# Shaping a minibinder to an archaeal winged helix-turn-helix protein

Let us begin with a phenylalanine. It sits in a helix of our target, an ArnR1-like winged helix-turn-helix domain-containing protein from Archaeoglobi, and offers its large, nonpolar ring to an approaching binder. We will follow an 81-residue helical minibinder at this site through successive replacements. All structures and outcomes here were computed, so each change in binding is a prediction rather than a measurement.

The target sequence: MRRTAKKCEGKKINNAFEFLIMKEGWLASNPNKVRLLELILKGAIEREEIAKKVRLPRPTIDSLMNELISDGFVKLNGNVYEITEEGEKALKSLKEDVGGKRK

The starting binder: SDEEEEFLRRLLYFGEYLLRKERRLINEMRKSGLSEEIIEQFLDIVEYYEKVRRMSPEEQAEALREFRRMMKDLMRAARAQ

In silico complex, binder last:
């Protein structure tokens, strides 16, 4: 007895609980995603320039960026990555809890 | 393996996130109209993680895989409601 996800997709609910669990929580668990998102927060950046600023394999960068776009934290405008409003909110929330202690 | 250990470490980070945000998550679940049964399921998962975080590293690997399954089941149940 299988149901298609299309019926649920017609009501794409921006549920705060689902956001906190599926988006912010998994972002918090992946330091490389956080680092990439922080880089883009500093300013929109071209796809090719990301590889020059982080020490990650190119396939890893591509995979993480696709996930960030799918999660709604980043958008691709032409060849330039830009942080979304949701991406900014997620980083702010994480920094209040995790990034507050620097030694 | 190194990849498996890294994944398990991410599950620990995720568990700690749940503990830190527990009260906010419960509040958002009630606002979203999720049933008390679903909320109780979430609380059971948090209680389980509290035990997992005190386990030895050897015991944690299997327990963290169970924690992951419990979270997947919770999200399925929440979406089906």
């Amino acid at each position: 007895m299988r149901r298609t996800a299309k019926k649920c997709e017609g009501k794409k609910i921006n549920n705060a609980f689902e956001f906190l669990i599926m988006k912010e929580g998994w972002l918090a668990s992946n330091p490389n995603k956080v680092r990439l998102l922080e880089l883009i927060l500093k300013g929109a950046i071209e796809r090719e320039e990301i590889a020059k600023k982080v020490r990650l394999p190119r396939p890893t960068i591509d995979s993480l960026m696709n996930e960030l776009i799918s999660d709604g934290f980043v958008k691709l405008n032409g060849n330039v990555y830009e942080i979304t409003e949701e991406g900014e909110k997620a980083l702010k929330s994480l920094k209040e809890d995790v990034g507050g202690k620097r030694k | 393996s190194d990849e498996e250990e890294e994944f398990l470490r991410r599950l620990l980070y995720f568990g700690e996130y749940l503990l830190r945000k527990e009260r906010r998550l419960i509040n958002e679940m009630r606002k979203s109209g999720l049933s008390e049964e679903i909320i109780e399921q979430f609380l059971d998962i948090v209680e389980y993680y509290e035990k997992v975080r005190r386990m030895s590293p050897e015991e944690q690997a299997e327990a963290l895989r169970e924690f992951r399954r419990m979270m997947k089941d919770l999200m399925r149940a929440a979406r089906a409601q």

That phenylalanine is target F17, and at the start the binder's M29, L34 and M75 gathered around it. The binder's first helix ran along the target's L20, I21, E24, G25, W26 and S29, and also reached its S93 and D97. Each variant was compared with the parent sequence, meaning the best design up to that point.

## 1. Y17N/R79Y

Y17N/R79Y was predicted to impair binding. Binder Y17, in the first helix, had hydrogen-bonded to the backbone of target L20 and lain against E24 and G25, while R79, in the third helix, only grazed target E18. The variant could not be placed reliably. Asparagine may be too short for the tyrosine's role, but this pair did not separate the two replacements.

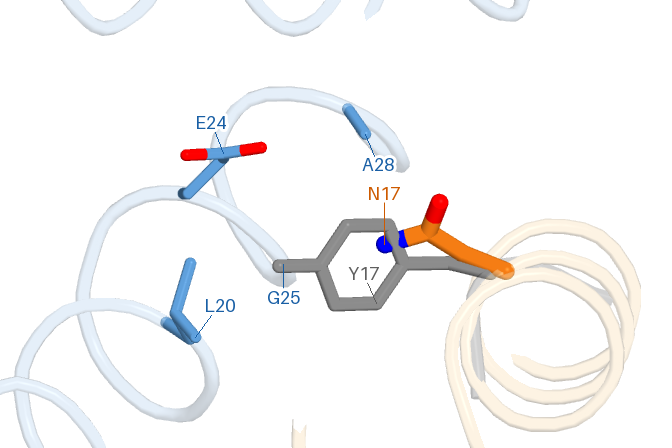
Y17N laid onto the parent's pose near target L20, E24, G25 and A28, with the old side chain gray, the new one orange and target residues blue. These views use one predicted model apiece and draw its polar contacts as dashes; the text counts only contacts that most of the models share.

## 2. S32V

With S32V, predicted binding was essentially unchanged. The serine, late in the binder's first helix, had just brushed target F17, and the valine leaned on target I13 instead. That extra nonpolar contact apparently counted for little, and the parent sequence was kept.

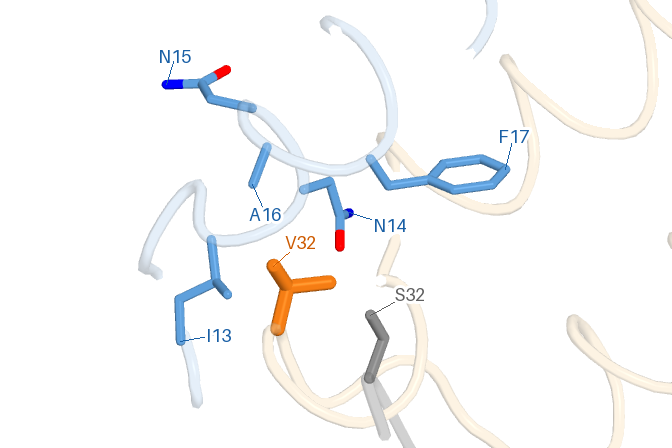
S32V beside target I13, N15, A16 and F17.

## 3. F14M/M75R

The pair F14M/M75R was predicted to impair binding. Binder F14 had covered target I21 and G25, and M75, from the third helix, had nestled among target F17, E18, I21 and M22. No dependable complex emerged. Losing a flat ring could explain this, as could bringing a charge into a mostly oily patch.

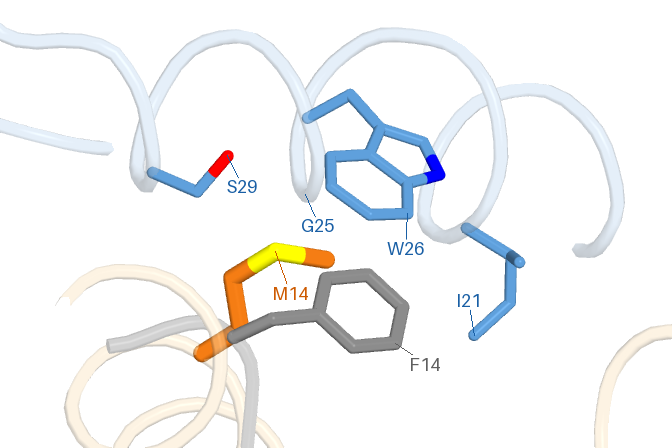
F14M laid onto the parent's pose, with target I21, G25, W26 and S29.

## 4. L18F

L18F was predicted to impair binding. The leucine, in the binder's first helix, had made only glancing contact with target I21, yet with phenylalanine the binder's position became uncertain. So faint a contact does not explain the result, though the ring may have been too bulky.

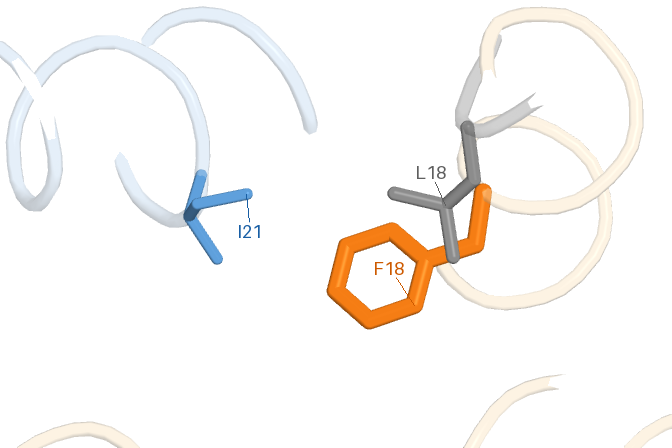
L18F next to target I21.

## 5. Y17N

On its own, Y17N was predicted to impair binding, so the first variant had not needed R79Y to lose ground. No trustworthy arrangement replaced the tyrosine's contacts with target L20, E24 and G25. Asparagine can donate a hydrogen bond, but it probably lacked the reach and broad face of the ring.

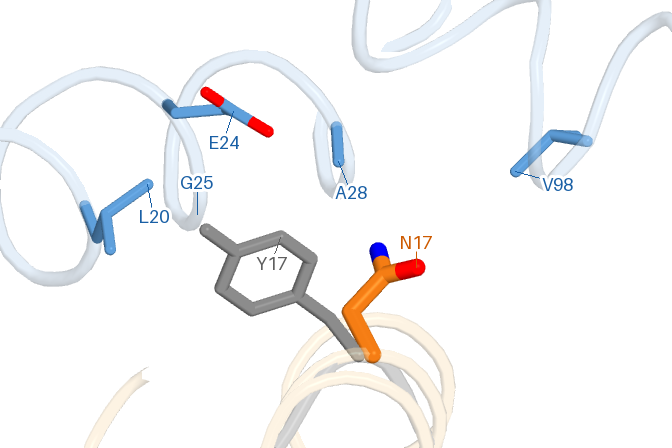
Y17N laid onto the parent's pose, facing target L20, E24, G25 and A28.

## 6. Y17F/L25E

Y17F/L25E was also predicted to impair binding. Phenylalanine kept the ring at binder position 17 but lacked the hydroxyl for bonding to the backbone of target L20. Glutamate put a charge where binder L25 had rested on target I21. The complex was left ill-defined, and either replacement could have been responsible.

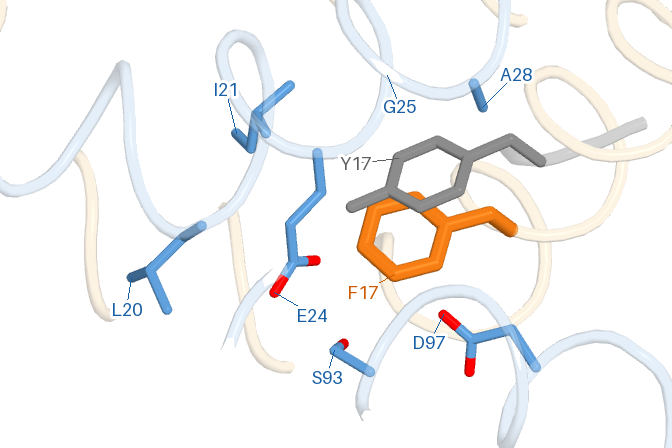
Y17F among target L20, I21, E24, G25 and A28.

## 7. Y17L/M29V

For Y17L/M29V, the replacements together were predicted to impair binding. Leucine offered neither the ring nor the hydroxyl that binder Y17 had presented to target L20, E24 and G25, while valine shortened the first-helix side chain touching target F17. The model found no convincing placement, and the starting design remained the parent sequence.

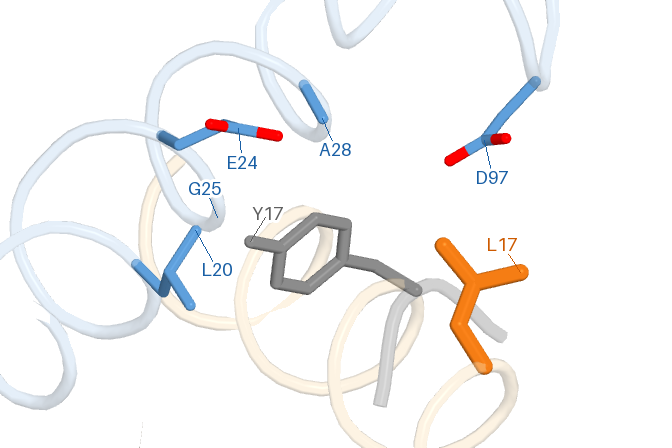
Y17L laid onto the parent's pose, near target L20, E24, G25 and A28.

## 8. M29V

M29V alone was predicted to improve binding, and it became the parent sequence. Valine kept the contact with target F17. Farther along the helix, binder Y13 now met target P31 and binder Y17 met target A28, suggesting that the helix had settled a little differently. This also pointed to Y17L as the liability in the previous pair.

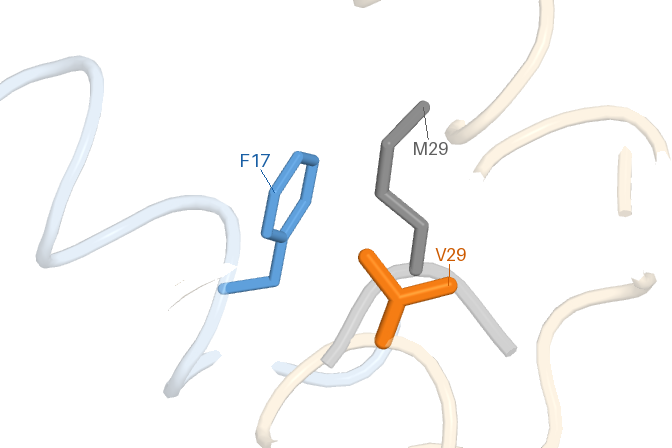
M29V against target F17.

## 9. L11V/L34A

L11V/L34A was predicted to impair binding. Binder L11 had leaned against target W26, and L34, in the loop after the first helix, had skimmed target F17. With both shortened, the pose became unreliable. Nonpolar surface was probably lost at one or both ends of the interface.

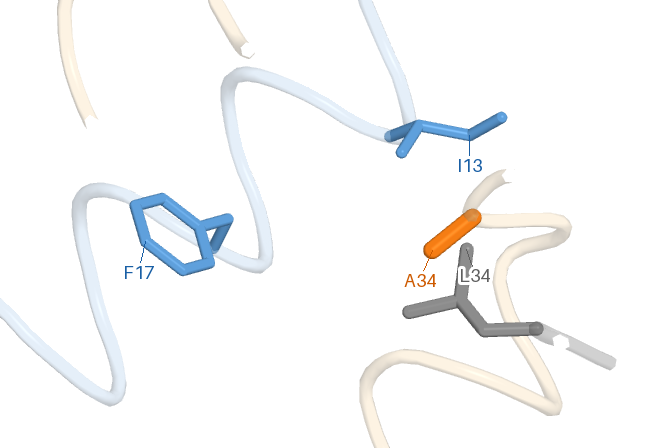
L34A near target I13 and F17.

## 10. S32I

The replacement S32I was predicted to impair binding. Serine had scarcely reached target F17, and isoleucine gave no clear binding arrangement. Valine had been tolerated at this binder position, albeit in an earlier parent. Perhaps the extra carbon was too much, but the contacts do not settle it.

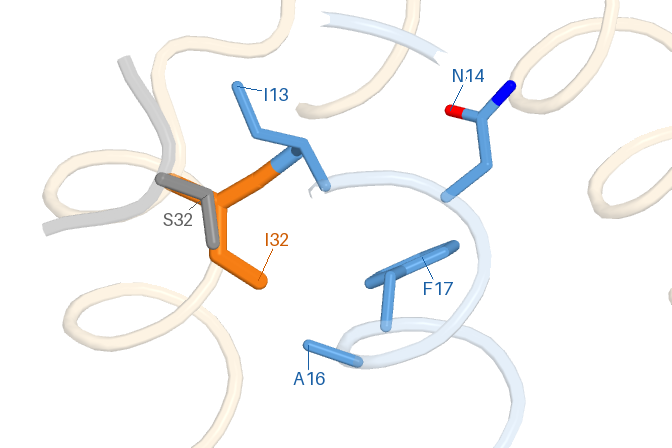
S32I beside target I13, N14, A16 and F17.

## 11. Y13N/F14Y

Y13N/F14Y was predicted to improve binding greatly, and both replacements were carried forward. Binder Y13 had lain over target S29 and P31; asparagine gave up P31 but stayed against S29 and hydrogen-bonded to its backbone. Binder F14 had covered target G25; tyrosine did so too, touched I21 and W26, and hydrogen-bonded to the backbone of I21.

Glycine has no side chain, so it leaves room for a ring and exposes nearby backbone. The new hydrogen bonds plausibly held the helix in register, although neither replacement can be credited separately.

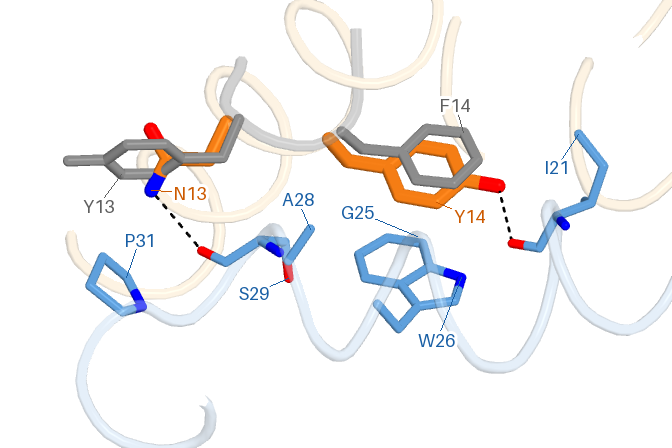
Y13N/F14Y along target I21, G25, W26, S29 and P31.

## 12. K21L/F42W

K21L/F42W was predicted to impair binding severely. In the new parent sequence, binder K21 formed salt bridges with target E24 and D97 and hydrogen-bonded to the side chain and backbone of S93. Leucine can do none of this, a likely reason that no credible complex appeared. Binder F42 had no lasting target contact, but tryptophan in that second helix might have disturbed the fold.

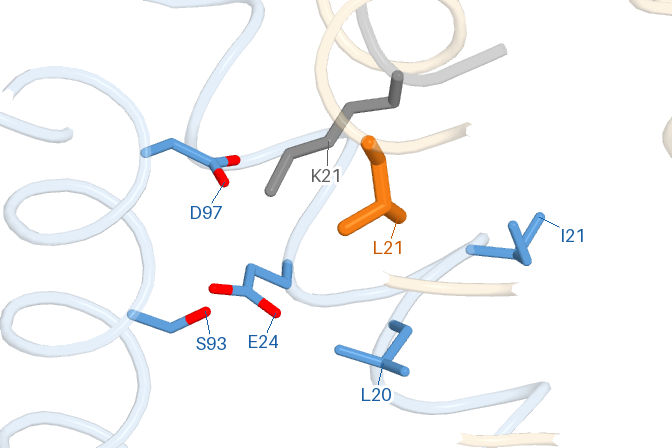
K21L facing target E24, S93 and D97.

## 13. Y17H/L18M

A large predicted impairment of binding followed Y17H/L18M. By now binder Y17 lay against target L20, E24, G25, A28 and L94, with hydrogen bonds to E24 and the L20 backbone, whereas binder L18 only brushed target I21. The variant's placement was uncertain. Histidine's shorter reach seems the likelier cause, though methionine may have contributed.

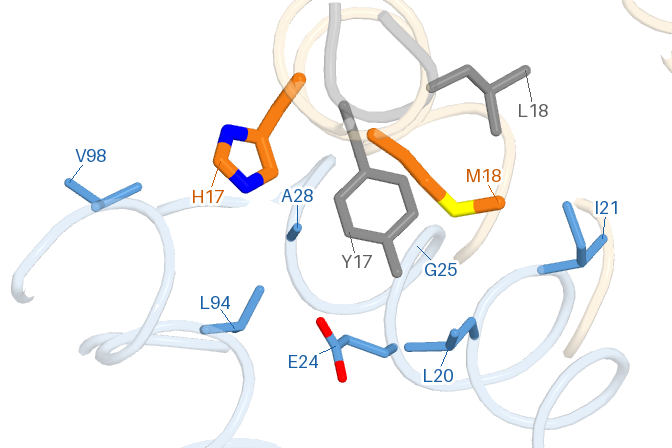
Y17H/L18M laid onto the parent's pose, with target L20, I21, E24, G25, A28 and L94.

## 14. R24K/L25F

R24K/L25F was predicted to impair binding markedly. Binder R24 had rested on target L20, and binder L25 had fitted among target F17, L20 and I21. No reliable pose remained. Since lysine preserved the charge, we might suspect that phenylalanine crowded the nonpolar patch, but neither was tried alone.

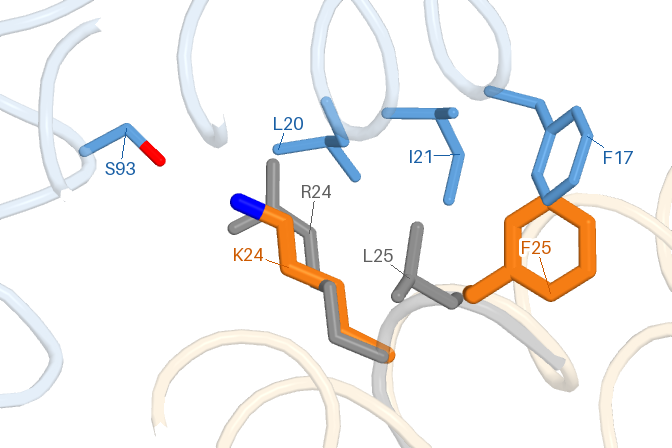
R24K/L25F near target F17, L20 and I21.

## 15. V29S

The single replacement V29S was predicted to impair binding sharply. Valine had pressed against target F17, which serine hardly reached, and binder E28 lost its contact with that ring too. New contacts from binder F42 to target I21, and from binder L74 to target F17, did not compensate. Position 29 appeared to need a nonpolar side chain large enough to meet the ring.

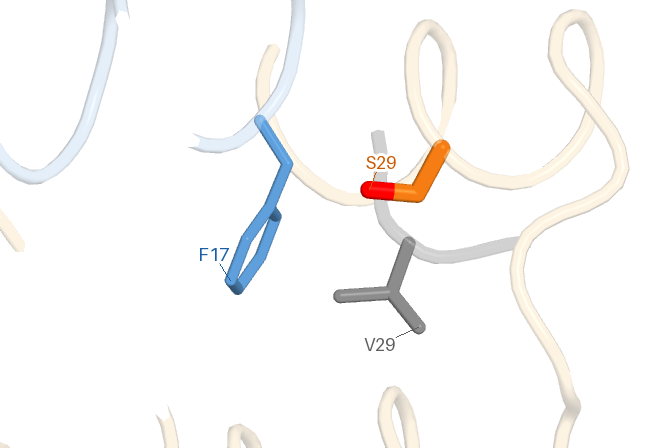
V29S opposite target F17.

## 16. K21V/F42L

K21V/F42L was predicted to impair binding. Valine still touched target D97, but the lysine's salt bridges and its hydrogen bonds to target S93 were gone, as was the bond from binder Y17 to target E24. Position 42 of the binder stayed out of steady contact.

Binder R24 picked up a salt bridge with target E24, while binder R20 and L74 reached target V98 and F17, respectively. These gains apparently fell short of replacing the lysine, though an indirect effect of F42L remains possible.

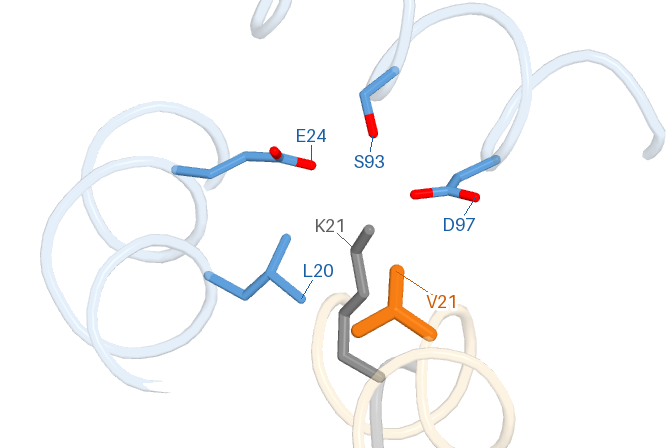
K21V near target L20, E24, S93 and D97.

## 17. Y17R/E28S

Y17R/E28S was predicted to impair binding substantially. Arginine might seem a natural partner for target E24, but it removed the binder ring that lay across target L20, G25, A28 and L94. Serine shortened binder E28, which had touched target A16 and F17. The complex could not be modelled with confidence, and both losses may have mattered.

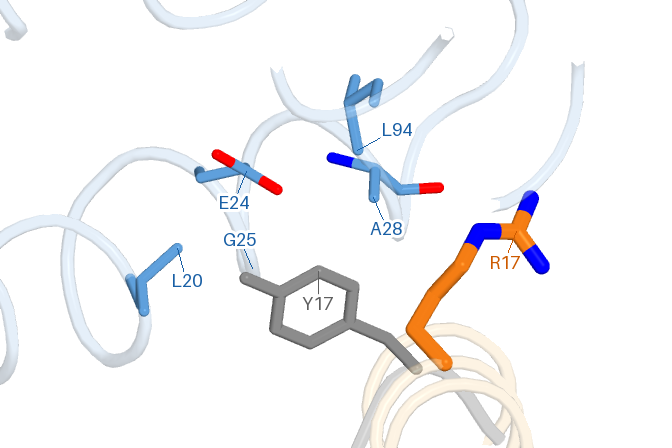
Y17R laid onto the parent's pose, among target L20, E24, G25, A28 and L94.

## 18. R10Q/S32N

R10Q/S32N left predicted binding about where it was, and the parent sequence stayed. Binder position 10 traded a salt bridge with target E67 for contact with target S29, while position 32 moved from target I13 to N15. These peripheral contacts seemed exchangeable, unless a gain and a loss cancelled.

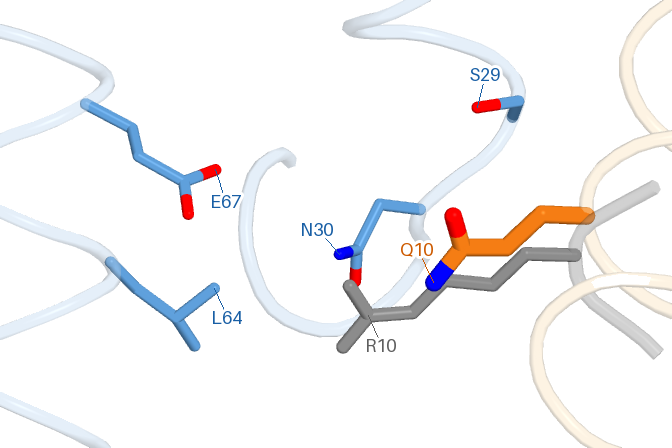
R10Q near target S29, N30, L64 and E67.

## 19. L25I/V29M

L25I/V29M was predicted to improve binding and became the parent sequence. Isoleucine kept the leucine's contacts with target F17, L20 and I21, the restored methionine still met target F17, and binder A78 newly reached that ring.

Notice that valine had earlier outperformed methionine at binder position 29. The preference may depend on neighbouring side chains, or L25I may have carried the gain; these contacts cannot tell us which.

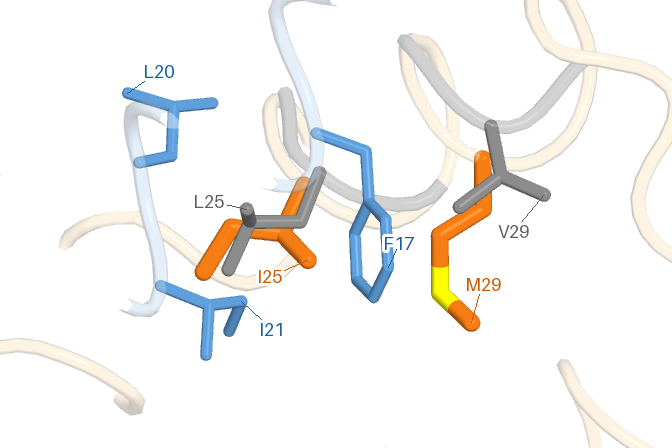
L25I/V29M against target F17, L20 and I21.

## What the predictions favor at this site

That last variant was the best overall, with a confidently modelled interface and far better predicted binding than the start. It differed by Y13N/F14Y/L25I, since position 29 had returned to methionine.

The final binder: SDEEEEFLRRLLNYGEYLLRKERRIINEMRKSGLSEEIIEQFLDIVEYYEKVRRMSPEEQAEALREFRRMMKDLMRAARAQ

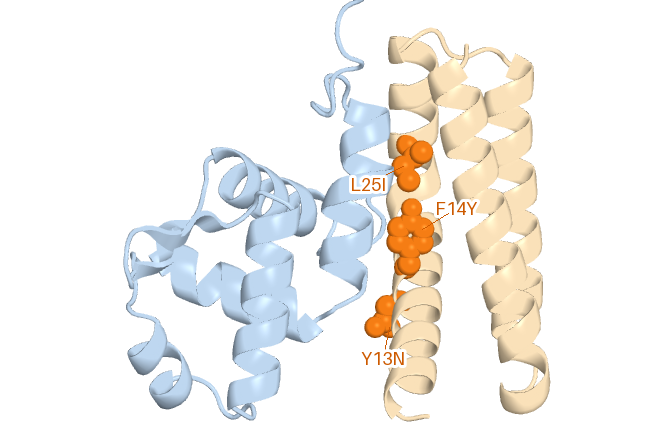
The final complex, with the target pale blue, the binder pale orange and side chains that differ from the start as orange spheres.

The predictions favored a nonpolar cradle for target F17, L20 and I21, with binder I25 and M29 joined by L34, M71, M75 and A78. Leucine or isoleucine suited position 25, and valine or methionine suited position 29. Serine at 29 was costly, and variants bringing charge to 25 or 75, or a ring to 25, also fared worse.

Around target G25, they favored tyrosines at binder positions 14 and 17, pairing flat rings with hydrogen bonds to the target backbone. Asparagine at 13, introduced with Y14, bonded to the backbone of target S29, while binder L11 rested on target W26. Every variant lacking Y17 lost ground, and so did both that lacked K21, the binder's link to target E24, S93 and D97.

Binder positions 10 and 32 looked more forgiving, although isoleucine at 32, like phenylalanine at 18, was disfavored. Overall, the models favored snug aliphatic side chains around the target's phenylalanine, hydrogen-bonding groups along its exposed backbone, and a lysine between its acidic residues.